User: This site poses a mixed problem: a greasy stretch of helix with acidic side chains close by. A binder has to cover the first and answer the second. The target is an HMA domain-containing protein from Candidatus Dojkabacteria bacterium, and the starting binder is a nanobody.
Target sequence: MEKTIKVNGMHCNACVMLIRIELEENGFEKNIDSINLLEDNKGQVKVINIKDEDETKIISLINNLDNYEVI
Starting nanobody, the first template: QVQLQESGGGLVQAGGSLRLSCAVSGIPSGNYVGYWYRQAPGKQRELVAIILRSGDIGYADSAKGRFTISRDNTKNTVYLQMDNLKPEDTAVYYCNAYHGKAHYWGQGTQVTVSS

Predicted complex (target, then binder):
């Protein structure tokens, strides 16, 4: 399945890189479709080919980083 | 045992420059993602710059155009060159290395920019 995960605290390309690395190093490299900045210090992480339990894991990985919160 | 040690902080006047160093031991050179973070008094710690294992680089908006992250694999050291410093850059600067599914932190170095 595909999911778009909205994230507070993303405001720069370094934020995108940080989140990408965290997901890649935790086994989700092939599941990342895109990571994009939005307005108001927000971003979105689009993931593909994931199971329901994977979504929970991905959200947890992002929430464990400093200054980021999944919406 | 992995150790990261920051150095090069200090007091500098606005418009000045500093070069921070992060000496890495316990991780093979070049086999980690390098980060610089900073934390100003009363604020949350924020990402400043990132350097991937590939050498690809990213910057926070506050650092873009003024700061440069680099790595010297012969010295196993990550650098942050900070130019045109502003009082808003006053913070404790921390390096971080991501290796083996873990983040390792240094103890920080103080940078103080006077007006």
């Amino acid at each position: 399945m595909e999911k778009t995960i909205k994230v507070n605290g993303m405001h720069c390309n370094a934020c995108v890189m940080l989140i990408r690395i965290e997901l890649e190093e935790n086994g989700f490299e092939k599941n990342i479709d895109s990571i994009n900045l939005l307005e108001d210090n927000k971003g979105q992480v689009k993931v593909i080919n994931i199971k329901d339990e994977d979504e929970t894991k991905i959200i947890s990985l992002i929430n464990n980083l400093d200054n980021y919160e999944v919406i | 045992q992995v150790q990261l040690q920051e150095s090069g902080g200090g007091l500098v006047q606005a418009g000045g420059s500093l070069r921070l160093s992060c000496a890495v031991s316990g991780i093979p050179s070049g086999n980690y993602v390098g980060y610089w973070y900073r934390q100003a008094p009363g604020k949350q710690r924020e990402l400043v710059a990132i350097i991937l294992r590939s050498g690809d680089i990213g910057y926070a908006d506050s650092a873009k155009g003024r700061f440069t992250i680099s790595r010297d694999n012969t010295k196993n050291t990550v650098y942050l060159q900070m130019d045109n410093l502003k009082p808003e850059d006053t913070a404790v600067y921390y390096c971080n290395a991501y290796h083996g599914k873990a983040h390792y932190w240094g103890q920080g170095t103080q940078v103080t920019v006077s007006s």
What does each side bring to the interface?

Reply: On the target, A14, M17, L18 and I21 form the greasy part, with E22 and E25 further along the helices and D66 and N67 in a loop. HMA domains are best known for binding metal ions. On the nanobody, numbered straight along its chain, V33 and Y35 in CDR1, L47 in the framework and I50 and L52 in CDR2 cover the greasy part. R53 in CDR2 forms a salt bridge with the target's E25, and framework R45 forms one with D66, while its backbone hydrogen-bonds to N67. In CDR3, Y98 rests against I21 and E25, and H103 hydrogen-bonds to E22.

One caution: the structures and every verdict on binding come from a computer model; they are plausible estimates, and nothing here has been measured.

User: Start with two CDR2 mutations together, R53F and I57Q. True or false: the R53F, I57Q variant would outperform the template in binding the target.

Reply: False, the two are predicted to tie, so the template stays. R53 gives up its salt bridge with the target's E25, and F53 finds no steady partner. Position 57 only grazes the target before and after. Y98 gains a hydrogen bond and closer contact with the target's E22, which may offset the lost charge pairing.

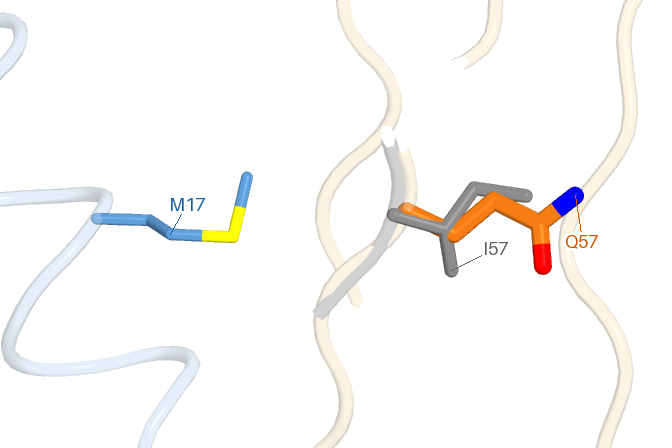
I57Q beside the target's M17, with the old side chain gray, the new one orange and the target's residues blue. Only one of the repeated predictions is pictured each time, with dashes for its possible hydrogen bonds; some don't hold up in repeat predictions, and the text doesn't count them.

User: Now CDR3. Does Y98E undermine what the template already does well against the target?

Reply: No, it is predicted to keep pace, though it doesn't replace the template. Y98 touches the target's I21 and E25; E98 loses I21 and sits near E25 with the same negative charge. That looks unfavorable, but H103 gains a hydrogen bond to E25, which perhaps compensates.

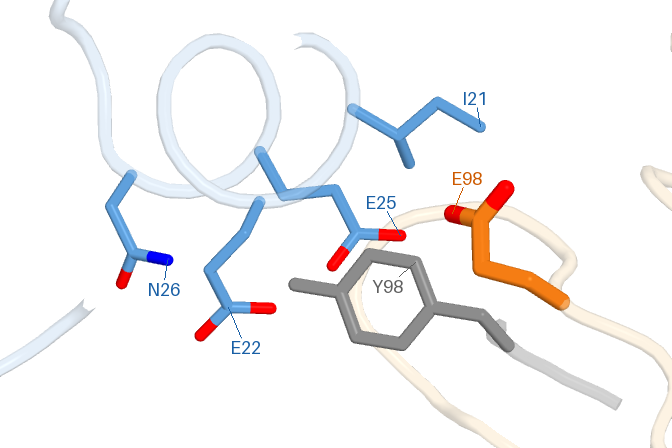
Y98E near the target's I21, E22 and E25.

User: Two CDR2 mutations next, L52M with G58P. Is the pair likely to strengthen binding?

Reply: No, it is probably neutral by the model's estimate, and the template stands. L52 covers the target's M17 and I21, while M52 keeps only I21. P58 now rests on M17, which G58 just grazes, and Y98 picks up E22. One greasy side chain replaces another at 52, so a small net change seems reasonable, but the pair can't be separated.

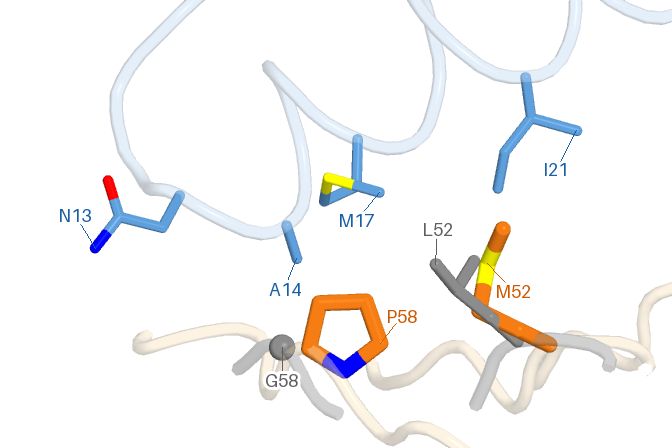
L52M and G58P around the target's A14, M17 and I21.

User: Consider I50K, in the middle of CDR2. Is the I50K variant predicted to bind the target more strongly?

Reply: No, it appears to bind more weakly, and the template is kept. I50 touches the target's A14, M17, L18 and I21. With K50, the model reaches no placement it trusts. A long, charged side chain is probably a poor match for such greasy surroundings.

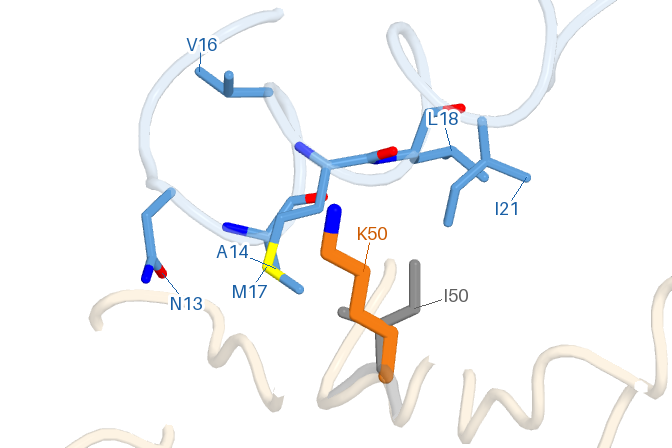
I50K laid onto the earlier design's pose, near the target's A14, M17, L18 and I21.

User: D56 is also in CDR2. True or false: the D56Y variant would outperform the template in binding the target.

Reply: False, it is predicted to underperform, so D56 remains. D56 has only a light touch on the target's M17, and the complex with Y56 isn't modelled with confidence. Y56 is much larger, and that bulk may be hard to fit here.

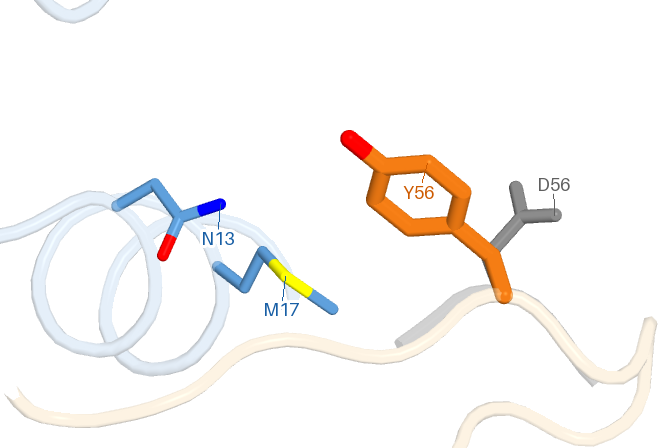
D56Y beside the target's N13 and M17.

User: Back to CDR3, with K101Y. Does it undermine what the template already does well?

Reply: Yes, the prediction is that it undermines it, and K101 stays. K101 lightly touches the target's E25; for Y101 the model offers no dependable arrangement. The mutation removes a positive charge near an acidic residue, a plausible reason for the loss.

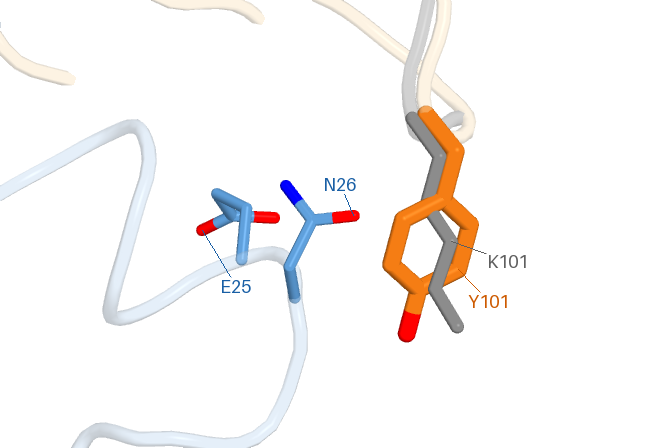
K101Y laid onto the earlier design's pose, near the target's E25 and N26.

User: Return to position 50 with something small, I50T. Is it likely to strengthen binding?

Reply: No, it is probably neutral in the model's ranking, and the template is unchanged. T50 gives up most of I50's greasy contact, keeping light touches on the target's A14 and M17. Y98 gains a hydrogen bond and contact with E22, which may make up the difference.

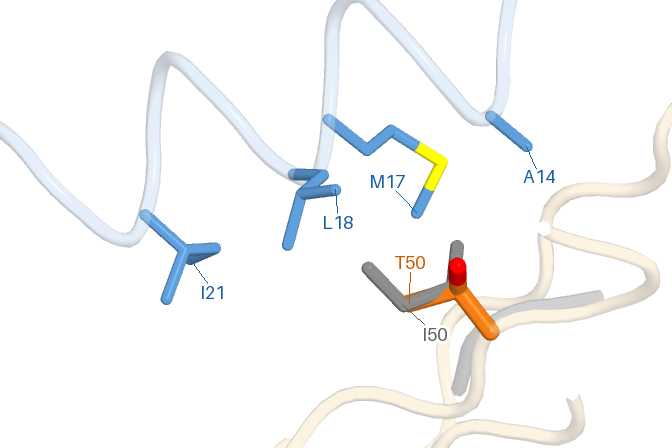
I50T near the target's A14, M17, L18 and I21.

User: What about filling space in CDR2 with G58W? Is the variant predicted to bind the target more strongly?

Reply: No, it appears to bind more weakly, and G58 is retained. G58 skims the target's N13, A14 and M17, and no trustworthy pose emerges for W58. Going from no side chain to the largest one probably crowds this spot.

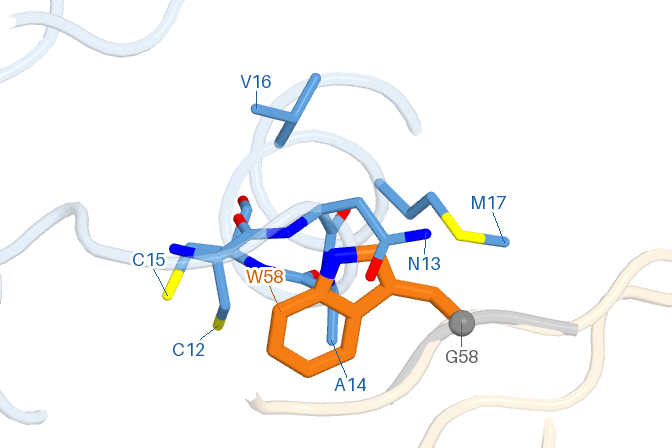
G58W laid onto the earlier design's pose, near the target's N13, A14 and M17.

User: Now L52Y in CDR2. True or false: the L52Y variant would outperform the template in binding the target.

Reply: False, it is predicted to underperform, so L52 stays. L52 covers the target's M17 and I21; Y52 leaves the model unsure how the partners meet. The bulkier, more polar ring may not fit where leucine does.

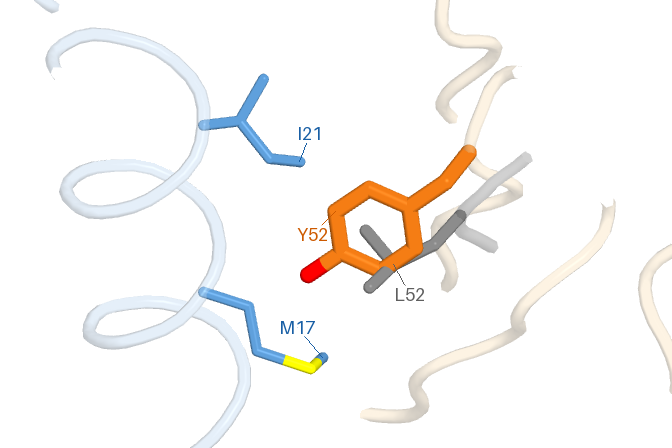
L52Y beside the target's M17 and I21.

User: Position 98 again, this time Y98F. Does it undermine what the template already does well against the target?

Reply: No, it is predicted to build on it, with a plain gain. The variant becomes the new template. F98 keeps the contacts with the target's I21 and E25 and adds E22. Losing the hydroxyl makes the ring greasier, which probably suits I21.

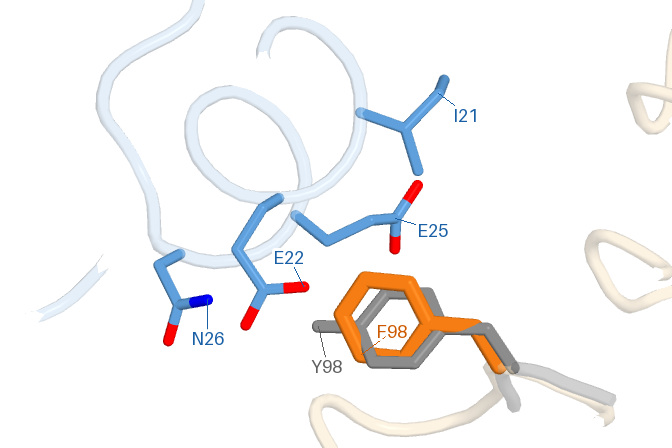
Y98F near the target's I21, E22 and E25.

User: With F98 in the template, try I50Q in CDR2. Is it likely to strengthen binding?

Reply: No, it probably weakens it, and by a wide margin. The template holds. I50 now touches the target's M17 and L18, while Q50 yields no reliable pose. Glutamine is long and polar, likely a poor exchange beside those greasy residues.

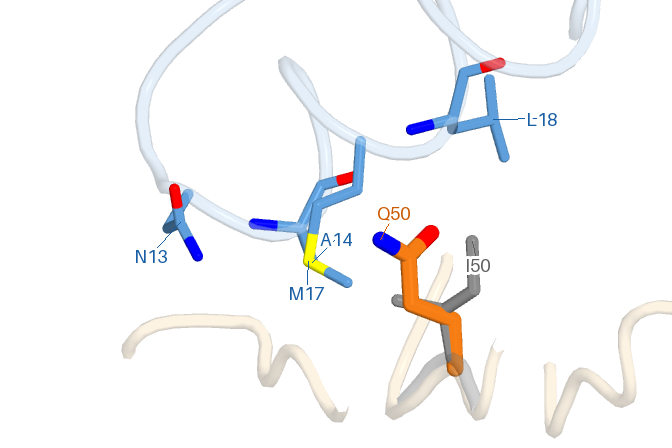
I50Q laid onto the earlier design's pose, near the target's A14, M17 and L18.

User: Next, L52Y returns together with its CDR2 neighbor Y59F. Is the variant predicted to bind the target more strongly?

Reply: No, it appears to bind far more weakly, and neither mutation is kept. L52 covers the target's M17 and I21, and Y59 brushes A14; with both changed, the predicted interface is no longer dependable. L52Y also did poorly alone, so its bulk may contribute, but Y59F's share is unknown.

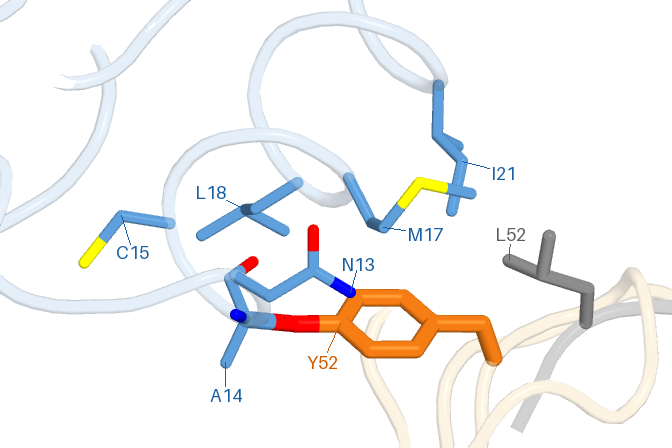
L52Y near the target's A14, M17 and I21.

User: Would a greasy ring do better at position 50? True or false: the I50F variant would outperform the template in binding the target.

Reply: False, it is predicted to underperform badly, so I50 remains. I50's contacts with the target's M17 and L18 give way to an arrangement the model doesn't trust. F50 is greasy too, so size is the likelier problem.

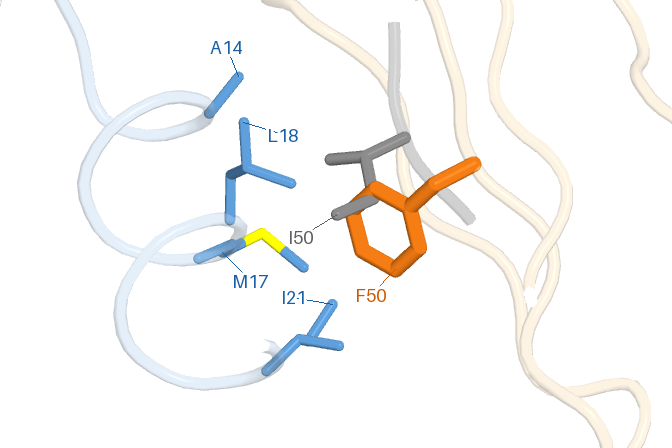
I50F near the target's A14, M17, L18 and I21.

User: Now a pair, Y35A in CDR1 and L52F in CDR2. Does it undermine what the template already does well?

Reply: Yes, the prediction is that it undermines it severely, and the template is kept. Y35 rests on the target's L18, and L52 on M17 and I21. Neither replacement has a confident placement. A35 is too small to offer much surface and F52 is bulky, but the trial can't say which matters more.

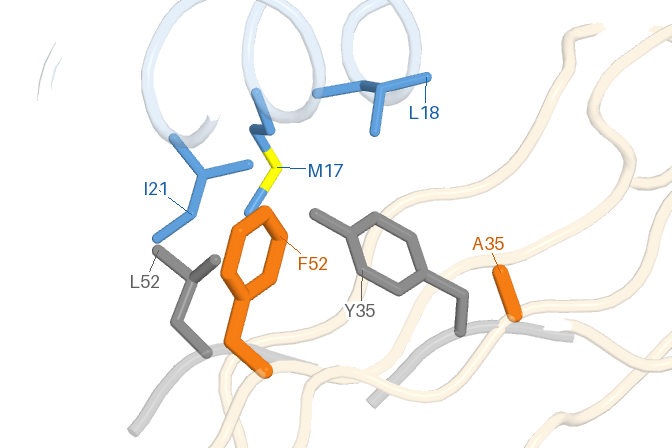
Y35A and L52F near the target's M17, L18 and I21.

User: Two more CDR2 mutations together, I50P and I57T. Is the pair likely to strengthen binding?

Reply: Yes, likely, with a plain predicted gain, and both enter the template. P50 keeps contact with the target's M17 but loses L18, and position 57 grazes M17 as before. The contacts don't explain the improvement, and the credit can't be divided.

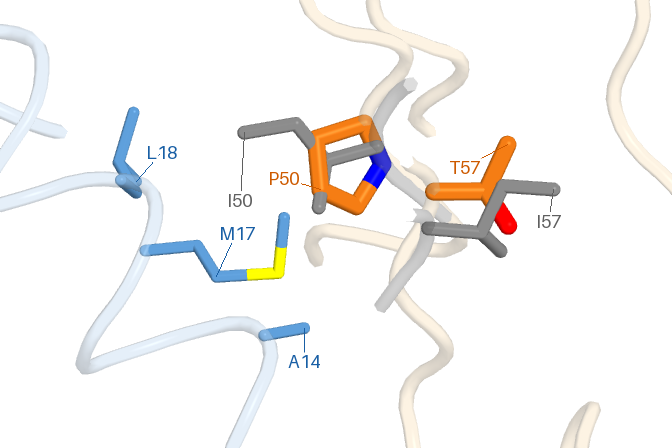
I50P and I57T near the target's A14, M17 and L18.

User: On that template, take Y59Q in CDR2. Is the variant predicted to bind the target more strongly?

Reply: No, it appears to bind more weakly, so Y59 stays. Y59 lightly touches the target's C12 and A14, and Q59 keeps only A14. Swapping an aromatic ring for a polar chain may cost some of the fit.

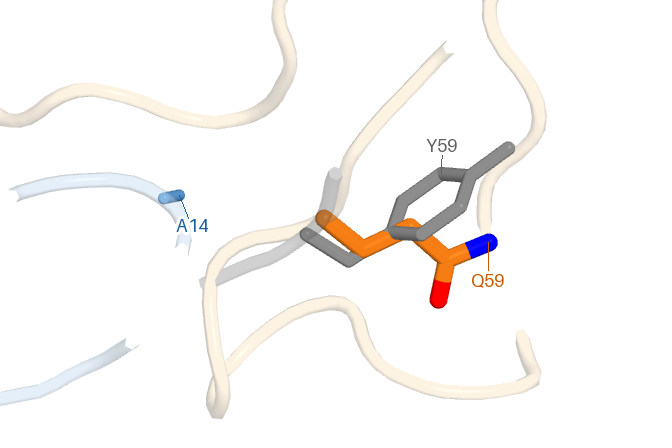
Y59Q beside the target's A14.

User: Position 52 has a smaller option, L52T. True or false: the L52T variant would outperform the template in binding the target.

Reply: True, it is predicted to outperform it by a wide margin, and T52 joins the template. Yet L52's firm contacts with the target's M17 and I21 shrink to light touches. The contacts alone don't account for the gain; at most, they show that a greasy side chain isn't essential here.

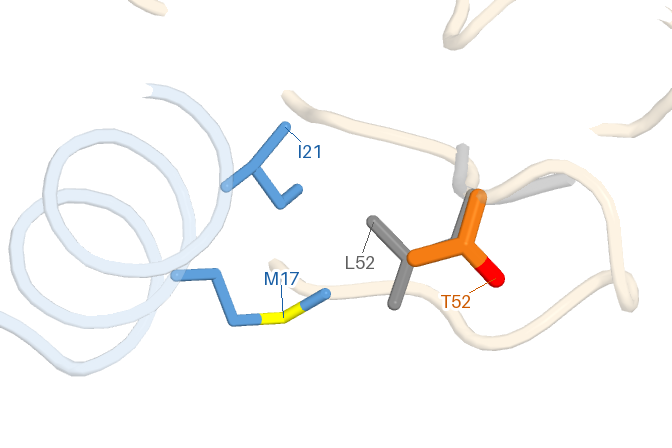
L52T beside the target's M17 and I21.

User: Now Y35W in CDR1 with R53M in CDR2. Does the pair undermine what the template already does well against the target?

Reply: Yes, by a large predicted margin, and the template stays as it is. W35 keeps the target's L18 and adds I21, but M53 replaces R53's salt bridge with a faint touch on E25. Losing that charge pairing may hurt, though the larger ring at 35 could also be responsible.

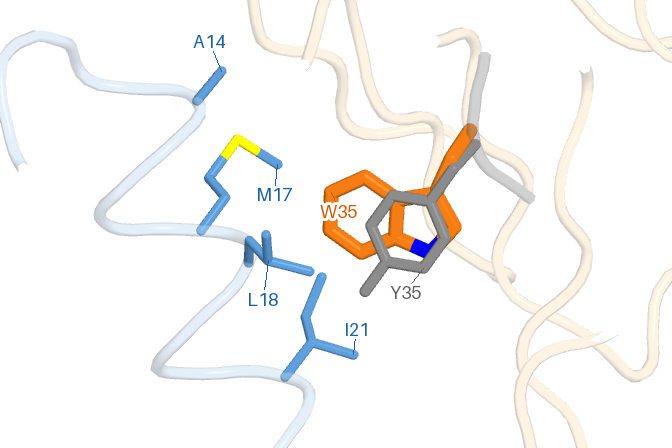
Y35W near the target's A14, M17, L18 and I21.

User: Which design does that leave as the best?

Reply: The template with Y98F, I50P, I57T and L52T, predicted to bind far better than the starting nanobody, with a confidently modelled interface.
Final nanobody: QVQLQESGGGLVQAGGSLRLSCAVSGIPSGNYVGYWYRQAPGKQRELVAPITRSGDTGYADSAKGRFTISRDNTKNTVYLQMDNLKPEDTAVYYCNAFHGKAHYWGQGTQVTVSS

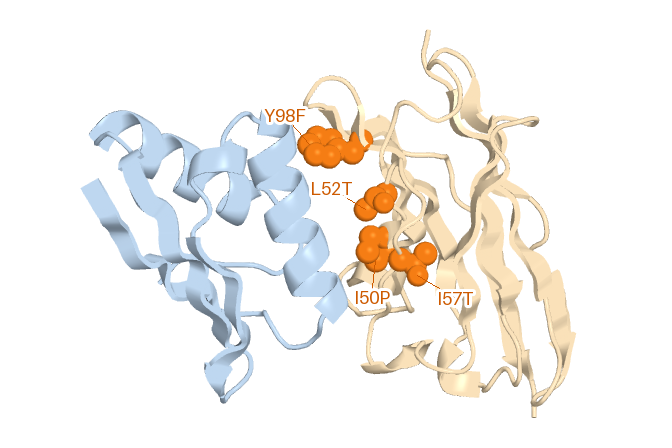
The whole final complex, with the target pale blue, the nanobody pale orange and the changed side chains as orange spheres.

User: So what does this target want from a binder?

Reply: The predictions favor greasy cover over the target's helix, with V33 on I21, Y35 on L18, and L47 on A14 and L18. Both pairs that changed Y35 fared far worse, but each carried a second mutation, so the case for keeping it is suggestive only.

In CDR2, they favor compact side chains at 50 and 52. Threonine at 50 ties, and proline does well alongside I57T; lysine, glutamine and phenylalanine all lose. At 52, threonine gains most, while tyrosine loses alone and both aromatics lose in pairs. Large aromatics at 56 and 58 are also best avoided, and Y59 is better left than changed to glutamine.

In CDR3, phenylalanine at 98 is favored, meeting I21, E22 and E25. H103 hydrogen-bonds to E22, and K101, now against N26, is better kept than changed to tyrosine.

For the acidic residues, positive charge makes sense: R45 pairs with D66 and R53 with E25. R45 was never varied, though, and R53's value is uncertain, since one pair lacking it ties and another falls far behind.